# Nanobody variants against enamine/imine deaminase

The nanobody covers a mostly helical surface of enamine/imine deaminase, where charged side chains lie among small hydrophobic ones, with loops and a little strand at the edge. All structures here are computer models of the two proteins together, and every binding outcome is predicted from them rather than measured.

Target sequence: MKIERHHSQPRLSASVGYGDLIFLSGQTPVSSDDDIRQQTREVLAKIDALLAEAGSDNRHILSAQVWLKTMARDFAGFNEVWVAWMPEGHSPARAAVQAEMARPDILVEVMVTAVRS

Starting nanobody: EVQLVESGGGVVQPGGSLRLSCAASGFTSGPYLVYWYRQAAGIERELIASIIASGLTWYVDSVKGRFTISRDNSENTMYLQMNSLRAEDTGLYYCAAIYRIKRGRRVSFKKYWGQGTLVTVSS

Backbone model:
């Protein structure tokens, strides 16, 4: 099977394909607003775009890793947006944990693995 | 040159309706996330509505049931339908949107802003 890399940079590719499997790099927000719901919507919009480009969608996510800057403050708001975005019956295997983020204004990062639809 | 331009603002009586438009030009693709903000005099901009490419919408509580965000990719236009307008809806309305931008091999996501259109709700 051939490895396909899209939007490659020296440190990472935005997506990597292997057979039917699609691995996205962790996605971070576009804006720096201190609003977990707004940042989550931006992250999920970027994930939607990358999945669509790879021939997939949010019905075909296998796993998701979520990192939150401040779990106690932001877990509920993150989940509100996540649940509204997720099609019924298609939730992936998911972990959500607190972590030090690459920049202080990043409240959330999400990395998904999916399968071609 | 890429830009977003709002239109459709004006003066309307309480209970009336307006449809704001946000015309995009110079972009090679549609937006990935569309926002509408409003700014009343002396107050910070408030996010009032958003929509992502998959169709998920969000509204601040004060506009739920009265405002509808939408977009028309075939015309590169984003909309805010405002019904049952109230005096507190008076303000400057801005669209904003996230686009994917390519420069050679480099790809990034950027948020762009319109200049605003004024909505006045008064008797």
């Amino acid at each position: 099977m051939k490895i396909e890399r899209h939007h490659s940079q020296p440190r990472l590719s935005a997506s990597v394909g292997y057979g039917d499997l699609i691995f996205l790099s962790g996605q971070t927000p576009v804006s720096s607003d201190d609003d977990i719901r707004q940042q989550t919507r931006e992250v999920l919009a970027k994930i939607d775009a990358l999945l669509a480009e790879a021939g997939s969608d949010n019905r075909h996510i296998l796993s998701a890793q979520v990192w939150l800057k401040t779990m106690a403050r932001d877990f509920a708001g993150f989940n509100e947006v996540w649940v509204a975005w997720m099609p019924e019956g298609h939730s992936p295997a998911r972990a959500a944990v607190q972590a030090e983020m690459a920049r202080p204004d990043i409240l959330v990062e999400v990395m998904v693995t999916a399968v071609r639809s | 040159e890429v830009q977003l331009v709002e239109s459709g603002g004006g003066v309307v009586q309480p209970g009336g309706s307006l449809r704001l438009s946000c015309a995009a030009s110079g972009f090679t693709s549609g937006p990935y996330l569309v926002y509408w903000y409003r700014q009343a005099a002396g107050i910070e901009r408030e996010l009032i509505a958003s929509i992502i490419a998959s169709g998920l919408t969000w509204y601040v509580d004060s506009v739920k049931g009265r405002f509808t965000i939408s977009r028309d990719n075939s015309e590169n236009t984003m909309y805010l339908q405002m019904n049952s307008l109230r005096a507190e809806d008076t303000g400057l309305y801005y669209c904003a949107a996230i686009y994917r931008i390519k420069r050679g091999r480099r790809v990034s996501f950027k948020k762009y802003w319109g200049q605003g259109t004024l909505v006045t709700v008064s008797s």

Residues are numbered sequentially along each chain, with no antibody numbering scheme. Every mutation is in the binder, whose variable loops are CDR1, CDR2 and CDR3. Each variant is made from the incumbent, the best design so far, and compared with it.

## 1. What does L56F do in CDR2?

Predicted affinity is lower. Leucine rests against the target's A84 and W85, whereas phenylalanine only grazes W85. The flat ring probably fits this helical patch less well than a branched chain.

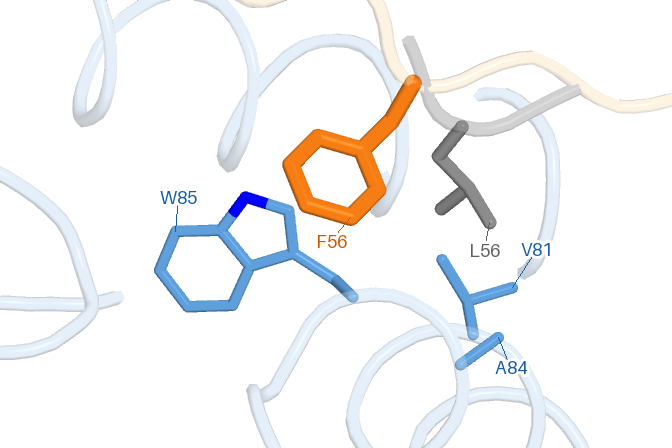
L56F beside target V81, A84 and W85, with the old side chain gray, the new one orange and target residues blue. Throughout, dashed lines are the polar contacts of just the one model drawn; a bond that most other predictions lack is treated as absent in the text.

## 2. How does Y35I fare in CDR1?

It brings a large predicted loss. Tyrosine lies against the target's Q38 and E42 and hydrogen-bonds to E42. Isoleucine is shorter and has no hydroxyl to offer, and the variant cannot be placed reliably.

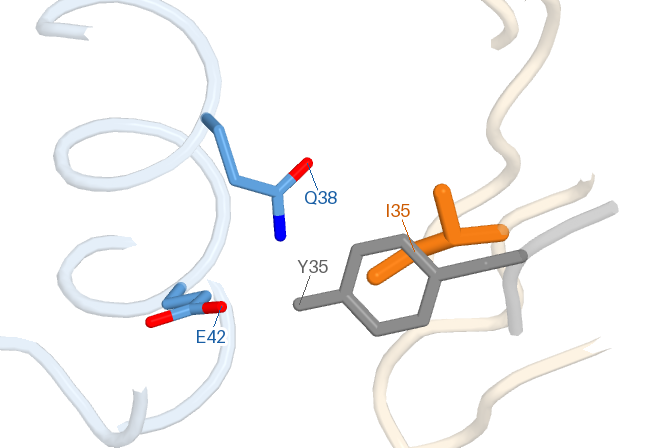
Y35I near target Q38 and E42.

## 3. What follows from L33Y in CDR1?

Computed binding goes down. Leucine contacts the target's E42, but with tyrosine the binding geometry is uncertain. The ring may be too bulky here.

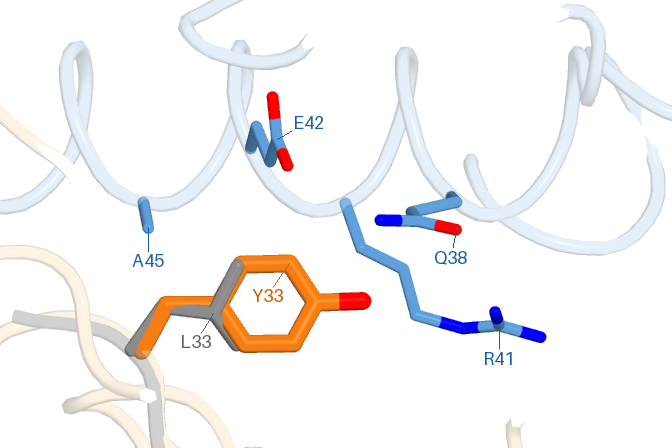
L33Y with target Q38, R41, E42 and A45.

## 4. How does Y35W compare?

This variant is a much poorer predicted binder. No dependable pose replaces the one in which tyrosine meets the target's Q38 and E42, which suggests that being aromatic is not enough.

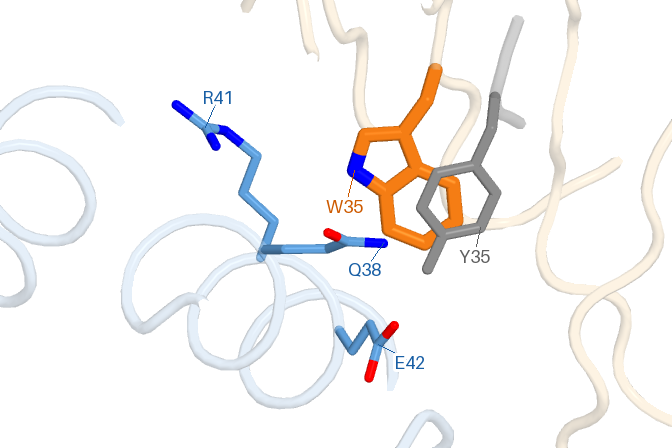
Y35W beside target Q38, R41 and E42.

## 5. What happens with V107I in CDR3?

Predicted affinity is higher, and this variant becomes the incumbent. Both side chains sit against the target's H7. The extra carbon may fill space better, though the contacts show no difference.

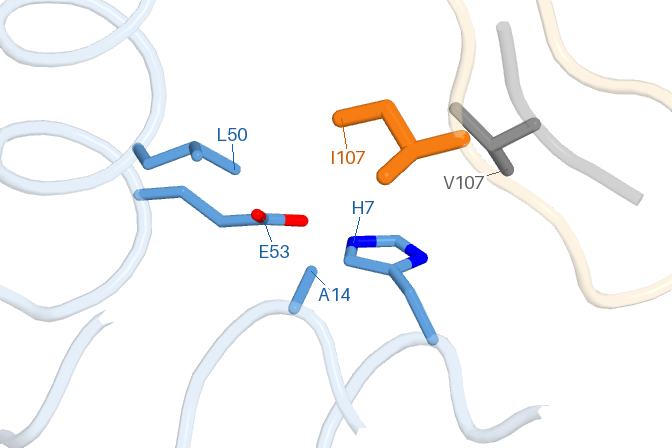
V107I among target H7, A14, L50 and E53.

## 6. What if L33P in CDR1 comes with R106D in CDR3?

Computed binding falls sharply. Residue 33 trades the target's R41 and E42 for A45, and residue 106 nearly loses touch with target Q9. The pose shifts, bringing binder L47, I52 and L56 against target R41, D48 and P87, respectively. However, binder Y35 loses target Q38 and its hydrogen bond to E42, and binder L56 leaves target A84. Proline may distort CDR1, but either mutation could be responsible.

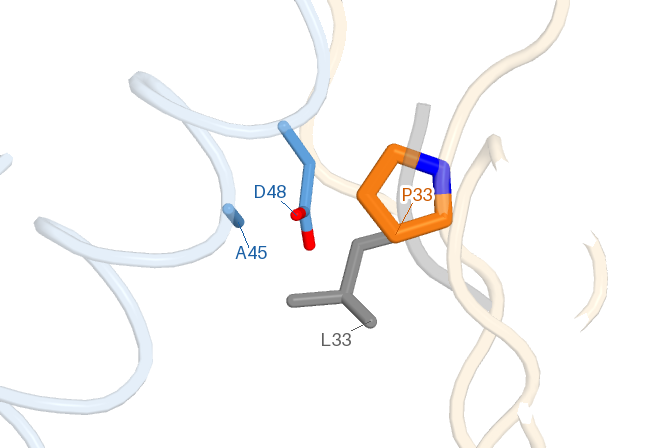
L33P near target A45 and D48, with the old binder laid onto the new pose.

## 7. What is the effect of W58Q in CDR2?

Predicted affinity is far lower. Tryptophan lies against the target's R41, and the glutamine variant has no trustworthy pose. A broad aromatic face suits arginine's flat, charged group, and a small amide probably cannot replace it.

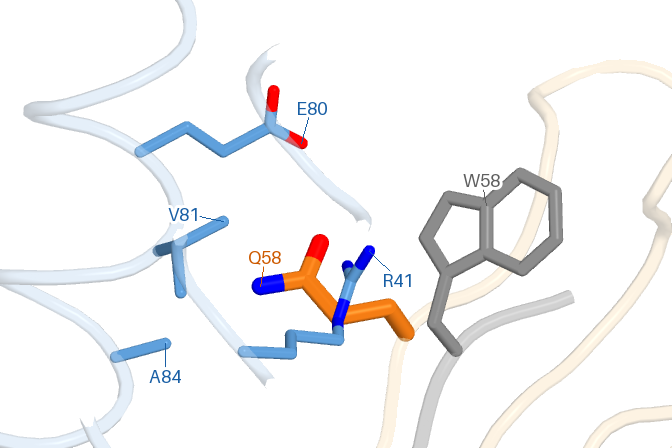
W58Q with target R41, E80, V81 and A84.

## 8. How do L56W and W58D fare together?

The pair gives a large predicted loss. W56 keeps the target's A84 and W85 and adds R41 and V81, while D58 still contacts target R41 and forms a salt bridge with it. These richer contacts do not explain the result. Losing the ring at 58 or crowding at 56 might outweigh them.

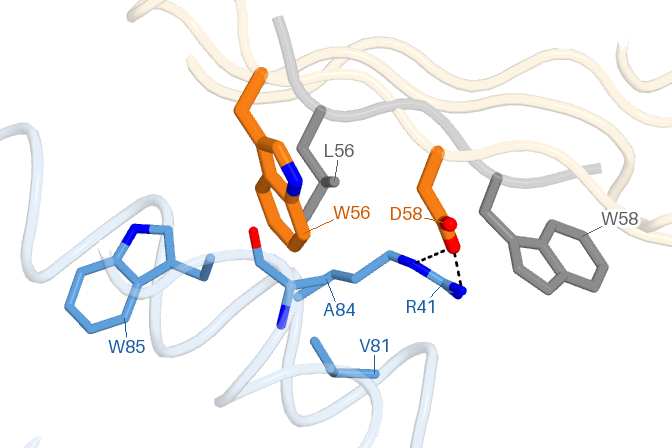
L56W and W58D beside target R41, V81, A84 and W85.

## 9. What does S54V do in CDR2?

Computed binding drops steeply. Serine only brushes the target's D48 in the incumbent, though it hydrogen-bonds there in the starting design. Valine leaves the pose unresolved, perhaps because a branched, nonpolar group sits badly beside a carboxylate.

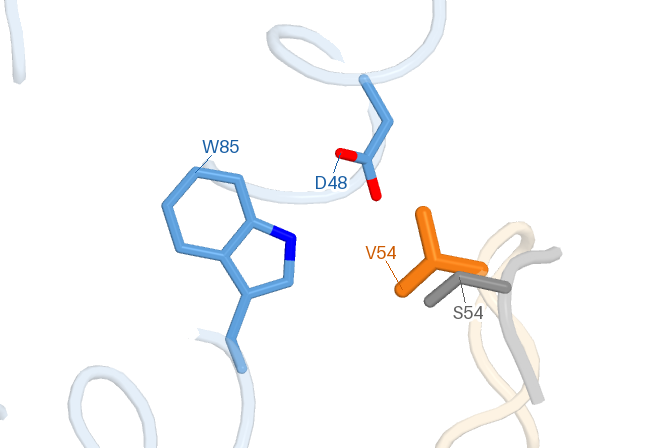
S54V near target D48 and W85, with the variant laid onto the earlier design's pose.

## 10. What comes of Y35R?

The result is a far poorer predicted binder. Arginine could in principle pair with the target's E42, tyrosine's hydrogen-bond partner, yet no reliable complex emerges. Opposite charge alone seems insufficient.

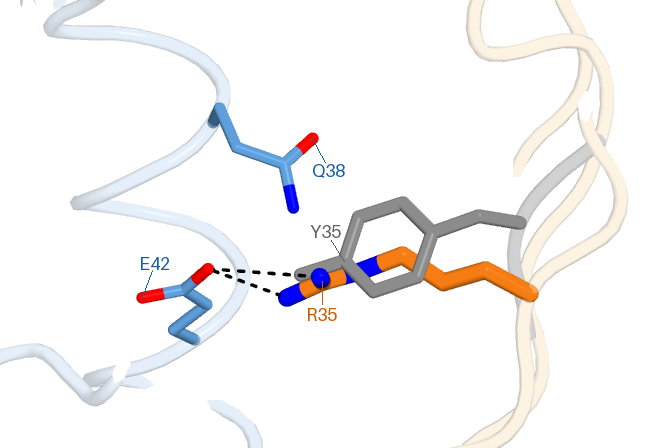
Y35R beside target Q38 and E42.

## 11. What if L33G and W58E are combined?

Predicted affinity is much lower. In the incumbent, both positions contact the target's R41, and L33 also meets target E42. The variant removes two hydrophobic side chains and cannot be positioned with confidence, so their shares in the loss are unknown.

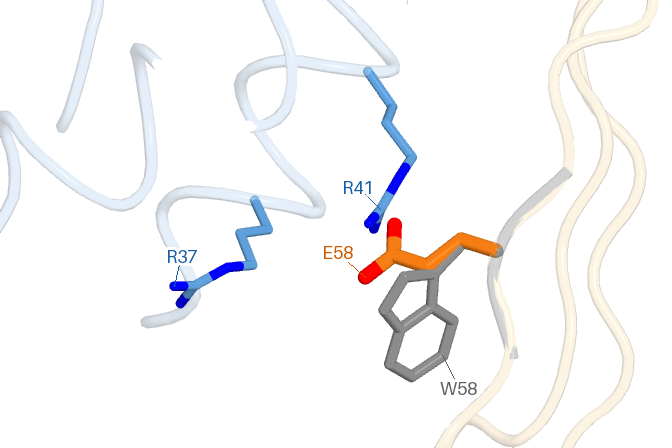
W58E near target R37 and R41, with the variant laid onto the earlier design's pose.

## 12. How does K110E fare in CDR3?

It gives a predicted gain and is carried forward. Lysine and glutamate both merely skim the target's V30, so contacts offer no explanation. Reducing the positive charge of this very basic loop may help.

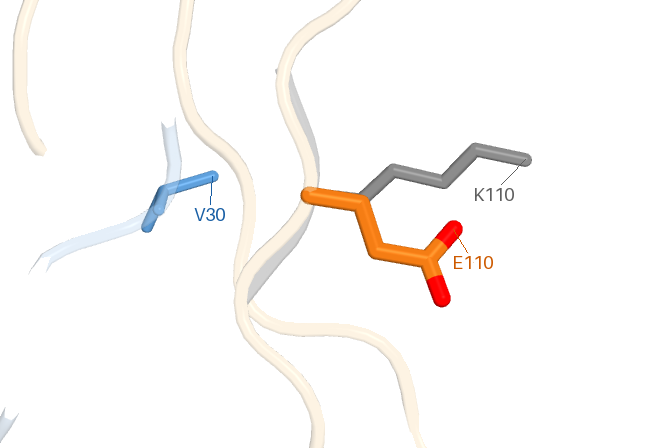
K110E beside target V30.

## 13. What follows from K102I in CDR3?

Computed binding goes up, making this the new incumbent. Lysine has no lasting contact with the target, whereas isoleucine settles against target H7. A nonpolar side chain plausibly suits the face of that ring.

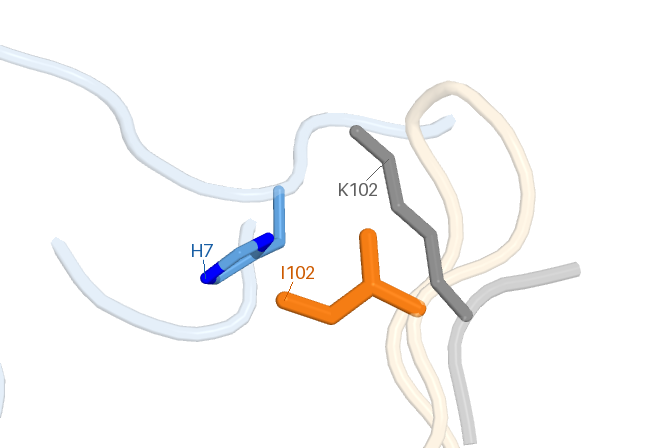
K102I beside target H7.

## 14. What is the effect of Y35Q?

The predicted loss is large. Glutamine hardly reaches the target's Q38 and lacks tyrosine's hydrogen bond to E42. Binder Y37 gains a hydrogen bond to target Q38, and binder K111 a salt bridge to target E42, but these apparently do not compensate.

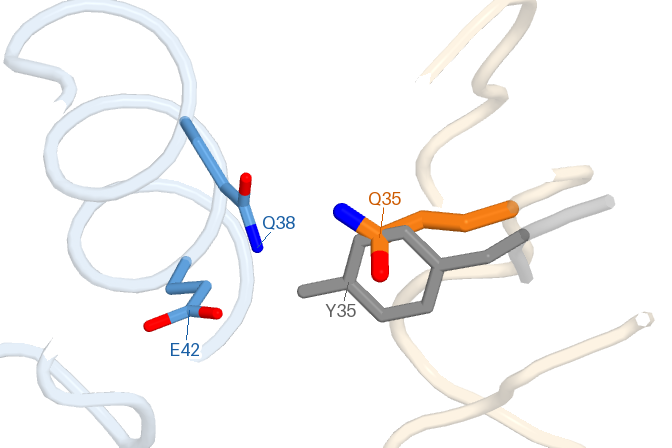
Y35Q with target Q38 and E42.

## 15. What happens with R105Y in CDR3?

Predicted affinity is lower. A backbone hydrogen bond between R105 and the target's Q9 gives way to faint contact with target H7 and S8. The side chain may matter indirectly, by influencing how the loop lies.

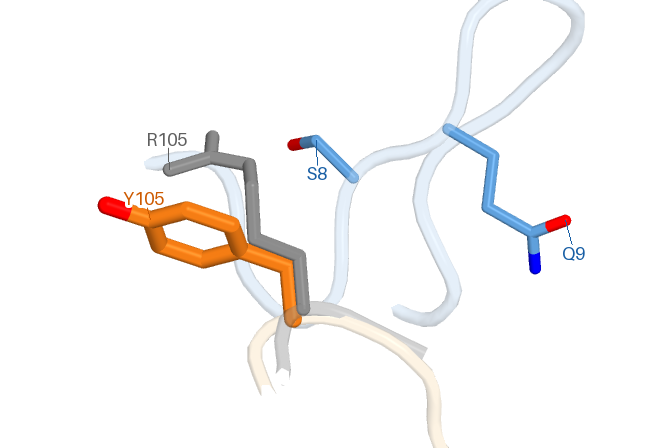
R105Y near target S8 and Q9.

## 16. What if Y32A in CDR1 comes with I107V in CDR3?

This variant is a better predicted binder, and both mutations are kept. Residue 32 moves from the target's A49 to A45, while residue 107, valine once more, stays against target H7. The earlier preference for isoleucine at 107 hints that alanine helps, but the background has changed and neither mutation is tested alone here.

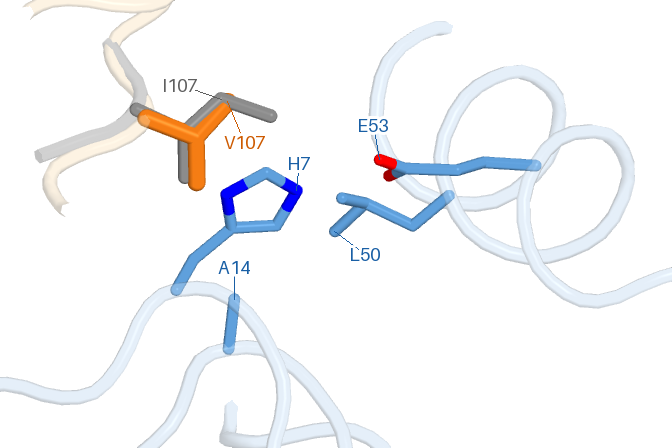
I107V among target H7, A14, L50 and E53.

## 17. What does F109Y do in CDR3?

Computed binding goes far down. Phenylalanine nestles against the target's K46, A49 and L50, whereas tyrosine keeps only K46 and adds V30. Binder A32 also loses target A45, although binder R100 gains a hydrogen bond to target H7. The added hydroxyl probably suits this largely nonpolar spot poorly.

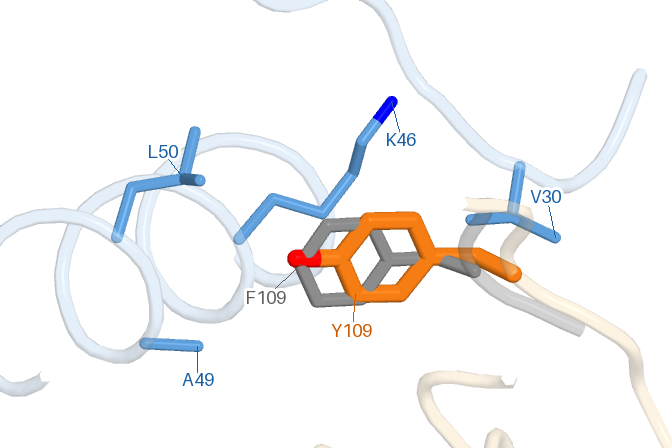
F109Y with target V30, K46, A49 and L50.

## 18. How do A32Y and R105G fare together?

They bring a large predicted loss. Residue 32 returns from the target's A45 to A49, and the light contact of residue 105 with target H7, S8 and Q9 shrinks to H7 alone. Binder F109 loses target L50. Tyrosine's bulk, glycine's flexibility or both may be responsible.

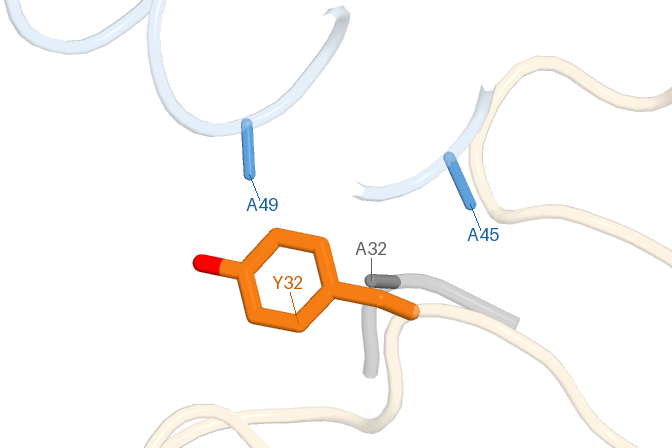
A32Y beside target A45 and A49.

## 19. What comes of L56D?

Predicted affinity is lower. Leucine's contacts with the target's A84 and W85 dwindle to a slight touch on A84. Binder I52 also loses target A45, and binder S54 its hydrogen bond to target D48. A short, charged side chain seems ill suited to this hydrophobic patch.

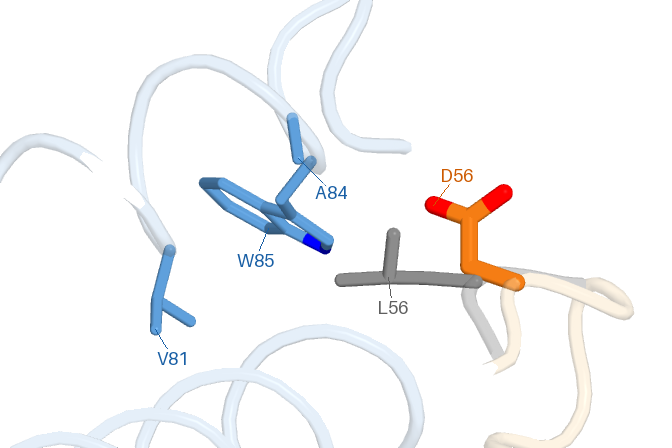
L56D near target V81, A84 and W85.

## Which design ranks highest?

Variant 16 does, with a confidently modelled interface and far higher predicted affinity than the start. It carries Y32A, K102I and K110E, with position 107 back at valine.

Final nanobody: EVQLVESGGGVVQPGGSLRLSCAASGFTSGPALVYWYRQAAGIERELIASIIASGLTWYVDSVKGRFTISRDNSENTMYLQMNSLRAEDTGLYYCAAIYRIIRGRRVSFEKYWGQGTLVTVSS

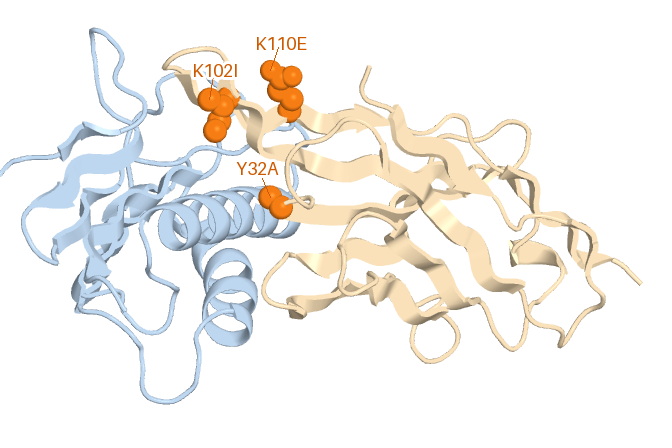
The whole final complex, with the target pale blue, the binder pale orange and side chains that differ from the start as orange spheres.

## What does this target want from a binder?

On the helices, the predictions favor three aromatic binder residues: Y35 to hydrogen-bond with target E42, W58 to cover target R41, and F109 to lie against target K46, A49 and L50. Around them they favor leucine at 33 against target E42, leucine at 56 against target A84 and W85, and a small, polar serine at 54 beside target D48. In the final model, binder A32 and I52 also meet target A45, binder I98 meets target V30 and E42, and binder R100 forms a salt bridge with target E53.

Toward the target's loops, the predictions favor a branched, nonpolar residue at binder position 107 against target H7, and keeping binder R105 and R106 near target Q9, although R106 is never tested alone. They also prefer glutamate at 110 and isoleucine at 102 to lysine, though neither is a main contact in the final model.

They disfavor replacing any of the three aromatics, even with a close relative at 35 or 109, as well as tyrosine at 33, valine at 54, and a ring or a negative charge at 56. In these variants, a new salt bridge or hydrogen bond never makes up in computed binding for changing one of those three aromatics.